Ranked variants of an antibody Fv against a YdhG-like domain

The surface that this antibody Fv covers on the YdhG-like domain-containing protein from Pseudoalteromonas is assembled from helices, strands and loops, and includes the C-terminal end of the sequence shown. All structures, and all verdicts on whether an edit helps, harms or leaves binding alone, come from computation rather than measurement.

Target sequence: MSLKTQANQITLVECLHNVETKREDEAKTLLALFTKVTNEQAVVWGKDIIGFGHYTYKHNSGSSEKWPLTGFSPRKTKLCIYIMPGFEDETIKTLLNQLGKHSLGKSCLYITNLAKVDLTILAQIITRSLNIMQQRYPQL

Starting Fv: VH: QVQLVQSGAEVKKPGASVKVSCKAFGYTFTDFSIHWVRQAPGQGLEWVGWINTETGETNYAQKFQGRVTMTRDTSISTAYMELSRLRSDDTAVYYCARRGLFRKNGVIWGQGTMVTVSS VL: DIQMTQSPSSVSASVGDRVTIACRASESIDDELNWYQQRPGKAPQLLIYAAGNLVSGVPSRFSGSGSGTDFTLTINSLQPEDFATYYCQQNLIDTVTFGGGTKLEIK

This is the structural model for those sequences.
Amino acid sequence: MSLKTQANQITLVECLHNVETKREDEAKTLLALFTKVTNEQAVVWGKDIIGFGHYTYKHNSGSSEKWPLTGFSPRKTKLCIYIMPGFEDETIKTLLNQLGKHSLGKSCLYITNLAKVDLTILAQIITRSLNIMQQRYPQL
Amino acid sequence: QVQLVQSGAEVKKPGASVKVSCKAFGYTFTDFSIHWVRQAPGQGLEWVGWINTETGETNYAQKFQGRVTMTRDTSISTAYMELSRLRSDDTAVYYCARRGLFRKNGVIWGQGTMVTVSS
Amino acid sequence: DIQMTQSPSSVSASVGDRVTIACRASESIDDELNWYQQRPGKAPQLLIYAAGNLVSGVPSRFSGSGSGTDFTLTINSLQPEDFATYYCQQNLIDTVTFGGGTKLEIK
Repeated sequence: MSLKTQANQITLVECLHNVETKREDEAKTLLALFTKVTNEQAVVWGKDIIGFGHYTYKHNSGSSEKWPLTGFSPRKTKLCIYIMPGFEDETIKTLLNQLGKHSLGKSCLYITNLAKVDLTILAQIITRSLNIMQQRYPQL
Repeated sequence: QVQLVQSGAEVKKPGASVKVSCKAFGYTFTDFSIHWVRQAPGQGLEWVGWINTETGETNYAQKFQGRVTMTRDTSISTAYMELSRLRSDDTAVYYCARRGLFRKNGVIWGQGTMVTVSS
Repeated sequence: DIQMTQSPSSVSASVGDRVTIACRASESIDDELNWYQQRPGKAPQLLIYAAGNLVSGVPSRFSGSGSGTDFTLTINSLQPEDFATYYCQQNLIDTVTFGGGTKLEIK
């Protein structure tokens, strides 16, 4: 049996309980930021992904998968910001140059110190990511 | 402030074509796909297709394949739906629509364009 | 394509009544089912997304439930403005399918 990352495996309270003390204020800040930008309630996916919204696609086999549209994980050494389109979009590239200190993975924007990034720019990156996702998954 | 404004009513003969426009206001046009939905008098809603306004990619309902063409002009923030080889059962109100940025904000509709096909 | 079947096609009711409208998908659509209200001469308005989530500003007397293939819209304590036509719509795949509609008429 393989396990997939799914919504509501643990509560937000349980997830936040496991966050390191140093990350608590940053997690609260990101929770507020994402809630404001997305106008969604936070939902925990797996054990450490605090997600906002979701999208669904159907496989040719008839099965479907759900994933958060965006979100964050307040990990021990860094904050992971989930930007599902990745970072090839020219608008996102321009915003990243203005963001402050960060590094990039495949679909994760990594921030080690939230005080070193511009939260207004981060909000614009999240918003642009959501707009790209709307066009890629254009369900009403 | 977000608004979709459609072109005016059309009366056409069978066999003709019609092109309906949908101009976007109050947002960045290329950020959102545009859907087209029609409704014949006294009938239900029928999806015609969507256009990705950034790339121009389209997806049409199977019923309309070969008769519908959706385009856009990003310089004037306008989407178009053209339906050819019209017949009387194409008489309907044609709506353009865009999803809100967040799902709880609903769907934003144009005012509708009545297309009447009569001989 | 995914077919959407609504029932009943019409219902007569009085102000204050409770009404339930059904929608069935030809195959599982998970919870990706939208409900729309349409008043005569107006564009449709989204009421409920993802089976049970109210759009902002929609009164709490509206509720939705279901998953998989079977879904319901419930209106508690009907108001005069609720007499309209209601459509379900599958939202799982990148094509869109509406149900045939249910006309809610005043008795």

Numbering runs sequentially along each chain rather than by an antibody scheme. Binder residues are labelled heavy or light, and unlabelled residues belong to the target. In the starting model, heavy CDR-H1 and CDR-H2 lie against the helix bearing R128, N131, Q134 and Q135, while CDR-H3 reaches V37, T38 and N39. Both chains meet the terminal P138, Q139 and L140, and acidic residues of light CDR-L1 face the strand residues T56, K58 and K66. Each variant is compared with the baseline, the best design so far, which is initially this starting Fv.

The first variant combines heavy R103L with light D30S and I93N, and predicted affinity is essentially unchanged. Light S30 gives up the aspartate's salt bridge to K66, while light N93 exchanges packing against K58 for a backbone hydrogen bond with Q139. Heavy position 103 only grazes the target with either side chain. Losses and gains may offset each other, and the edits are not kept.

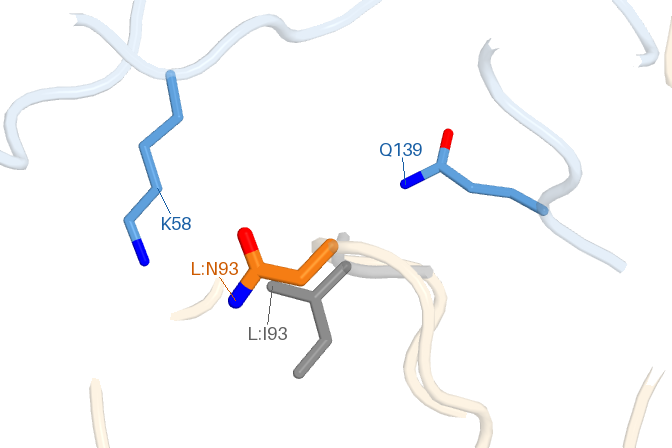
Light I93N beside K58 and Q139, with the old side chain in gray, the new one in orange and target residues in blue. Each close-up shows one of several predicted models, with close polar atoms joined by dashes; only those that persist from model to model count as bonds in the text.

With heavy F32L, E54Q and F102L, the modelled interface deteriorates. Heavy L32 still rests on Q134, but neutral heavy Q54 cannot keep the salt bridge to R128. Heavy L102 retains T38 while losing V37 and L130, and hydrogen bonds from heavy T53 to Q135 and heavy K104 to N39 also disappear. The lost charge pair is a plausible contributor, although it is not isolated here.

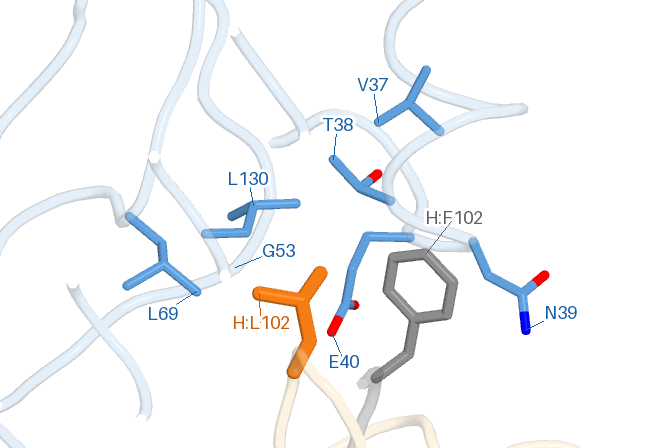
Heavy F102L with target residues including V37, T38 and L130.

Heavy W50L, made alone, is predicted to weaken binding. The CDR-H2 tryptophan lies against P138, whereas the leucine variant cannot be placed reliably on the target. Aromatic faces pack well against proline rings, and a smaller, branched side chain probably supports this one less well.

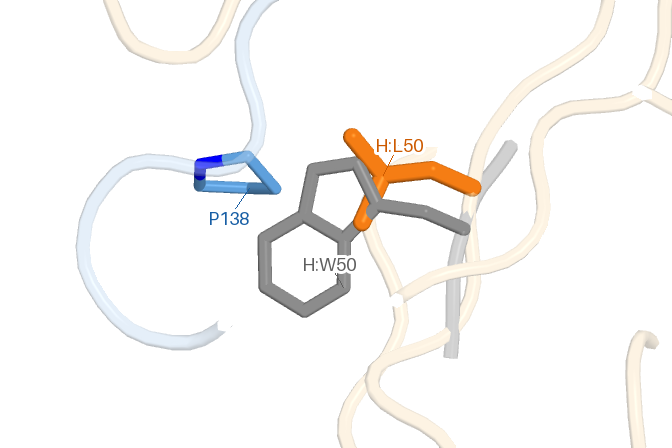
Heavy W50L next to P138.

Predicted affinity falls sharply when heavy F102R is joined by light E32D and N34D.

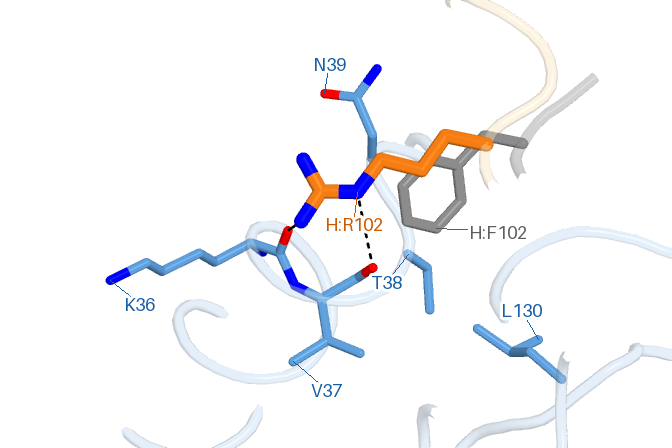
Heavy F102R near V37, T38, N39 and L130.

Heavy D31Y and E54T with light Q89M are predicted to be tolerated, without a gain that would change the baseline. Both heavy positions lose their salt bridges to R128. In exchange, heavy Y31 packs against R128 and N131, heavy T54 hydrogen-bonds to Q135 and no longer puts a negative charge near the target's D89, and light M89 packs against L140. Other contacts can apparently compensate for charge pairing at R128.

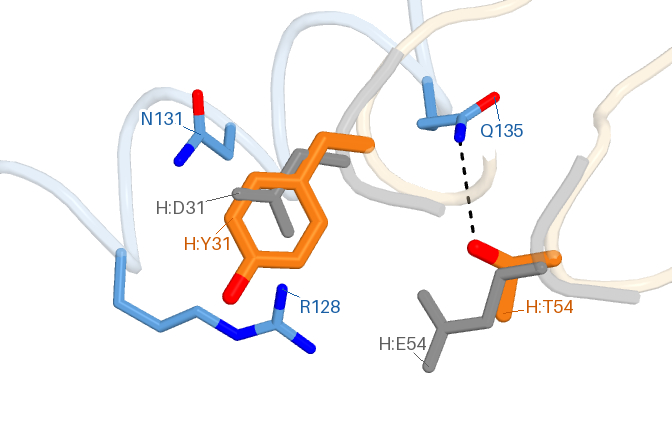
Heavy D31Y and E54T with R128, N131 and Q135.

The combination of heavy S33K, W50Y and R99E is predicted to be severely damaging. In the baseline, heavy S33 hydrogen-bonds to Q134 and Q135, heavy W50 supports P138 and heavy R99 lies against L140. The variant has no dependable bound model. A long lysine may crowd the helix, but the smaller aromatic ring and the charge reversal could also contribute.

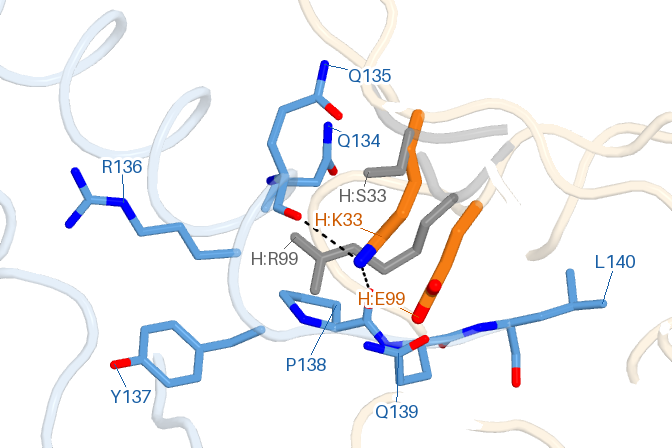
Heavy S33K and R99E beside the target segment from Q134 to L140.

Light I93V on its own leaves predicted affinity about level. The shorter side chain largely withdraws from K58, and hydrogen bonds shift elsewhere, including a new one from light D30 to S64. The isoleucine's packing on this lysine therefore seems to matter little. The baseline stays as it is.

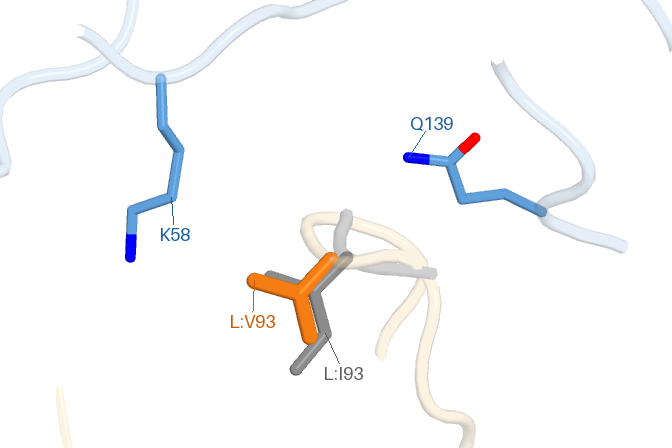
Light I93V with K58 and Q139.

When heavy H35M and F102Y accompany light N34V, the modelled interface deteriorates greatly. Heavy H35 ordinarily touches L140 and hydrogen-bonds to the backbone of P138, a bond that methionine cannot donate. Light N34 also lies near L140. Removing polar groups around the terminal backbone may be costly, although the bound arrangement is uncertain and the tyrosine could share the blame.

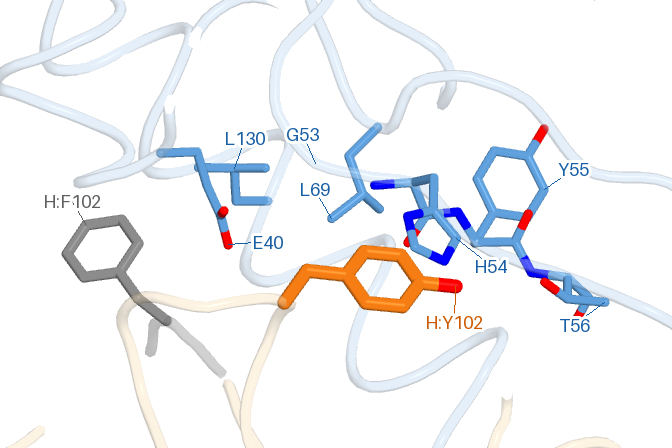
Heavy F102Y, laid onto the earlier design's pose, with target residues including E40, H54, L69 and L130.

Light D30S, N91Q and L92D together make no appreciable difference to predicted binding. Light S30 holds K66 by a hydrogen bond in place of a salt bridge, and light D92 trades contacts with T56 and Q139 for a salt bridge to K58. Light Q91 remains an amide and bonds to the backbone of P138 and L140. The light chain seems to accept some redistribution of its polar contacts, but these edits are not carried forward.

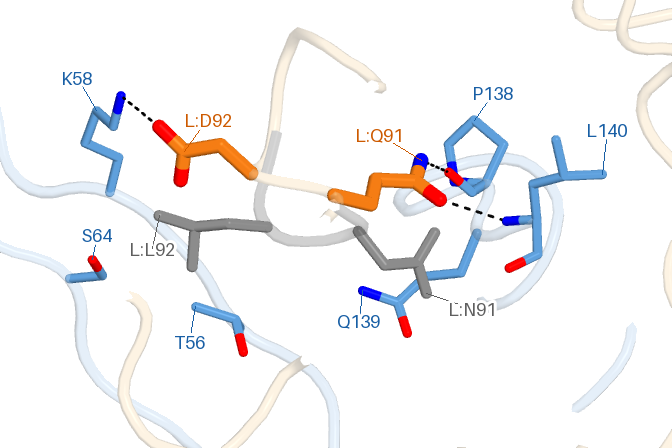
Light N91Q and L92D with T56, K58 and the segment from P138 to L140.

Heavy T30M and S33Y with light D94E are predicted to weaken binding substantially. The original heavy residues hydrogen-bond to the helix at Q134 and Q135, while light D94 makes only glancing contact. The new contacts cannot be assigned with confidence. As with lysine, a large residue at heavy position 33 accompanies a large loss, which suggests limited room there.

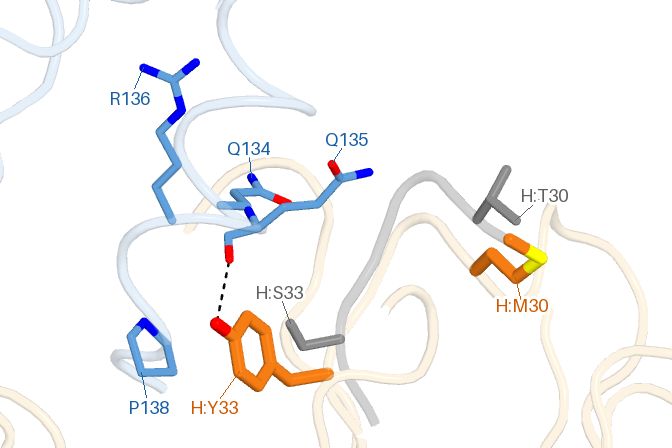
Heavy S33Y and T30M near Q134, Q135, R136 and P138.

For heavy T53P with light N91R and I93P, predicted affinity falls. In the baseline, heavy T53 bonds to Q135 through both backbone and side chain, light N91 engages Q139 and L140, and light I93 rests on K58. No trustworthy pose emerges for the variant. Proline lacks threonine's hydrogen-bond donors, and arginine may fit poorly beside the terminus, but neither explanation is tested separately.

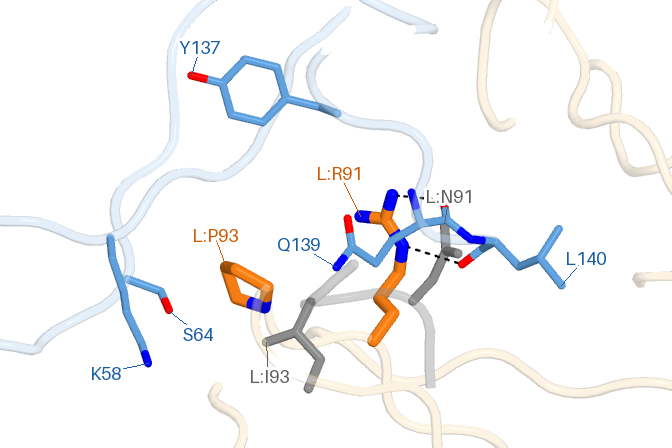
Light N91R and I93P with target residues including K58, Q139 and L140.

A variant carrying heavy F32Y and W50I with light Q89Y is predicted to be damaging. Heavy Y32 and I50 still contact Q134 and P138, respectively, and light Y89 gains packing and a hydrogen bond at L140. Despite further gains elsewhere, heavy H35 loses its bond to P138, light E32 its packing on T56, and light N91 its packing on L140. The result agrees with a preference for tryptophan at heavy position 50, though the contacts do not settle the cause.

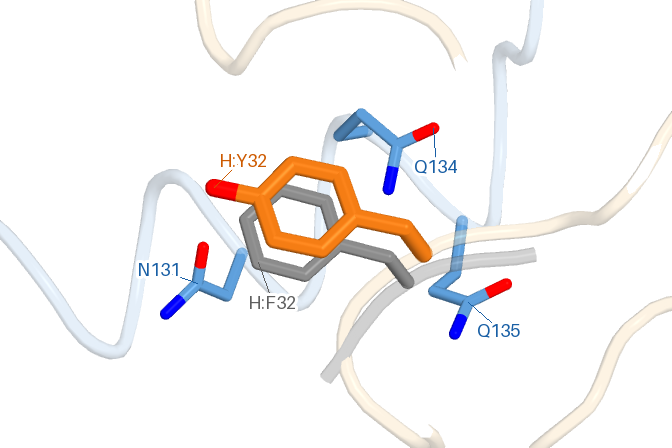
Heavy F32Y beside N131, Q134 and Q135.

Heavy W50F and F102H with light N91F bring a steep fall in predicted affinity. The edits shrink the ring that meets P138, add polarity where heavy F102 meets V37, T38 and L130, and remove the amide that bonds to the L140 backbone. The variant's placement is unresolved, so a poorer fit around the terminus is only a plausible reading.

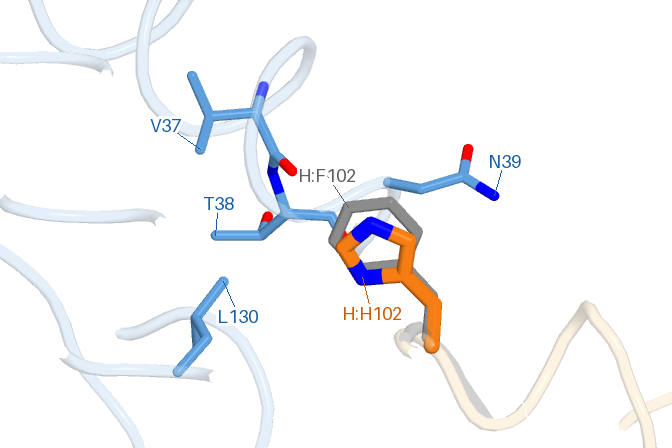
Heavy F102H with V37, T38, N39 and L130.

With the single edit heavy S33P, the modelled interface improves. Serine's hydrogen bonds give way to proline packing against Q134, Q135 and P138. Q134 finds new hydrogen-bond partners in heavy R99 and the backbone of heavy L101, and light V96 now packs against L140. The compact ring probably fills a space too tight for lysine or tyrosine, and it may also stiffen CDR-H1. This variant becomes the baseline.

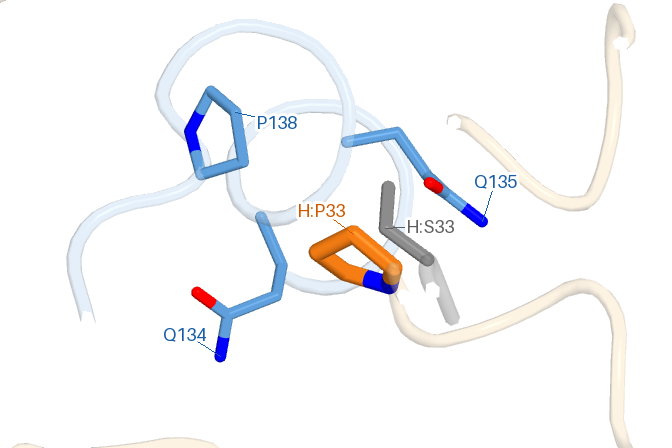
Heavy S33P with Q134, Q135 and P138.

Adding heavy L101K and N105S and light I93N is predicted to strengthen binding. Heavy K101 gives up the leucine's contacts with L130 and Q134, and neither it nor heavy S105 engages the target steadily. Light N93 loses packing along T56, Y57 and K58. Within CDR-H3, however, heavy F102 shifts from E40, L69 and L130 toward N39, and heavy R103 gains a salt bridge to E40. The edited residues' own contacts do not explain the benefit, which may come from this rearrangement. All three edits enter the baseline.

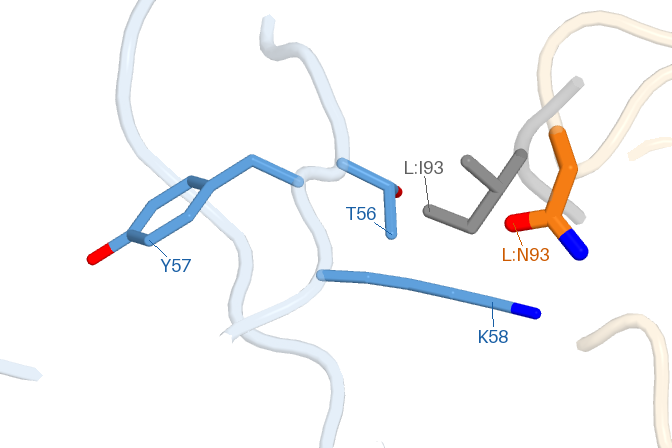
Light I93N alongside T56, Y57 and K58.

On this background, heavy N52H lowers predicted affinity. Histidine keeps the asparagine's packing on Q135 and adds a hydrogen bond to it, and heavy H35 and R99 also gain contacts. Yet heavy P33 loses its packing on Q134, heavy R103 its salt bridge to E40, and light E32 its bond to H54. The larger ring may shift the Fv at a cost to distant contacts, and the asparagine is retained.

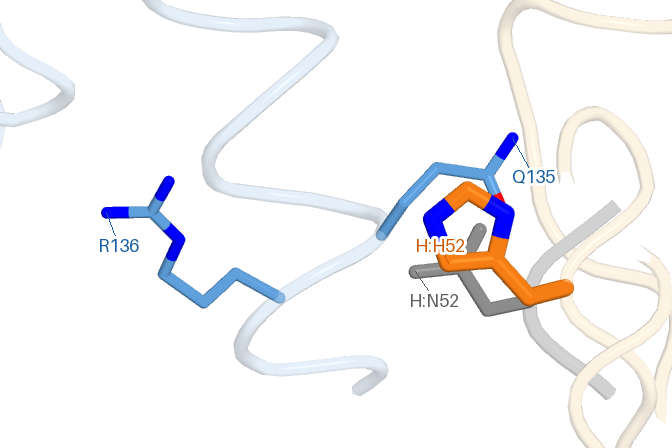
Heavy N52H beside Q135 and R136.

Heavy E54D and F102G with light D94G are predicted to be advantageous. The shorter heavy D54 keeps the salt bridge to R128 without closely approaching the like-charged D89. Heavy G102 surrenders packing on T38 and N39, but heavy K101 now bonds to the backbone of V37, and heavy H35 gains contacts with P138 and Q139. Light position 94 still only brushes P138. Reduced repulsion and a more adaptable CDR-H3 could both contribute, and the edits are kept together.

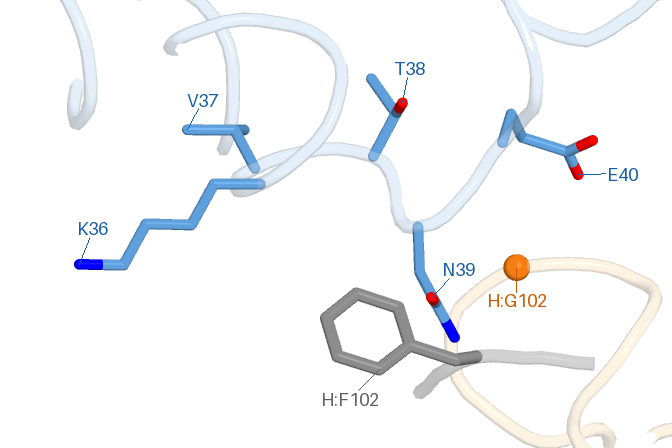
Heavy F102G beside the target segment from K36 to E40.

This variant is the best of the series, with predicted binding far stronger than that of the starting Fv. It carries heavy S33P, E54D, L101K, F102G and N105S, and light I93N and D94G.

Final Fv: VH: QVQLVQSGAEVKKPGASVKVSCKAFGYTFTDFPIHWVRQAPGQGLEWVGWINTDTGETNYAQKFQGRVTMTRDTSISTAYMELSRLRSDDTAVYYCARRGKGRKSGVIWGQGTMVTVSS VL: DIQMTQSPSSVSASVGDRVTIACRASESIDDELNWYQQRPGKAPQLLIYAAGNLVSGVPSRFSGSGSGTDFTLTINSLQPEDFATYYCQQNLNGTVTFGGGTKLEIK

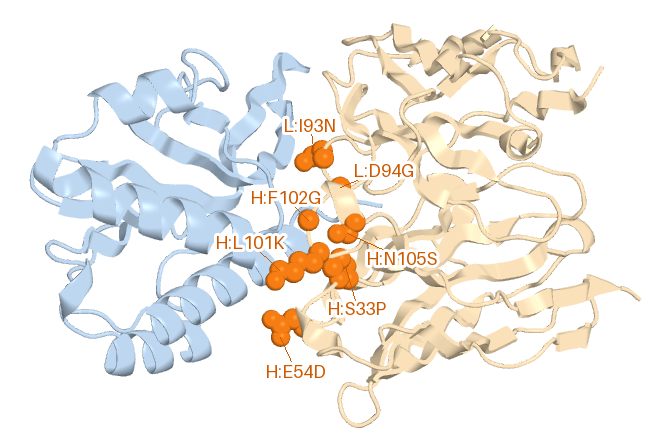
The whole final complex, with the target in pale blue, the binder in pale orange and side chains that differ from the start as orange spheres.

The predictions favor a binder that encloses the target's terminal residues with both packing and hydrogen bonds. Heavy W50, P33 and H35 surround P138, heavy V107 and light V96 meet L140, and polar light N34, Y36, Q89 and N91 bond to its backbone. Along the helix, the favored residues are compact: proline at heavy 33, asparagine at heavy 52 and threonine at heavy 53 against Q135, with aspartate at heavy 54 opposite R128. Single edits support the choices at heavy 33, 50 and 52, whereas the others rest on combined edits and modelled contacts.

Elsewhere, the models favor acidic light CDR-L1 residues opposite K58 and K66, and a polar CDR-H3 whose heavy K101, R103 and S105 engage V37, E40 and N39. Neither heavy 102 nor light 93 appears to need a large hydrophobic side chain. The changes to avoid are a smaller residue at heavy 50 and histidine at heavy 52 and, less certainly, long or bulky residues at heavy 33 and light 91 or the removal of several polar groups around the terminal backbone.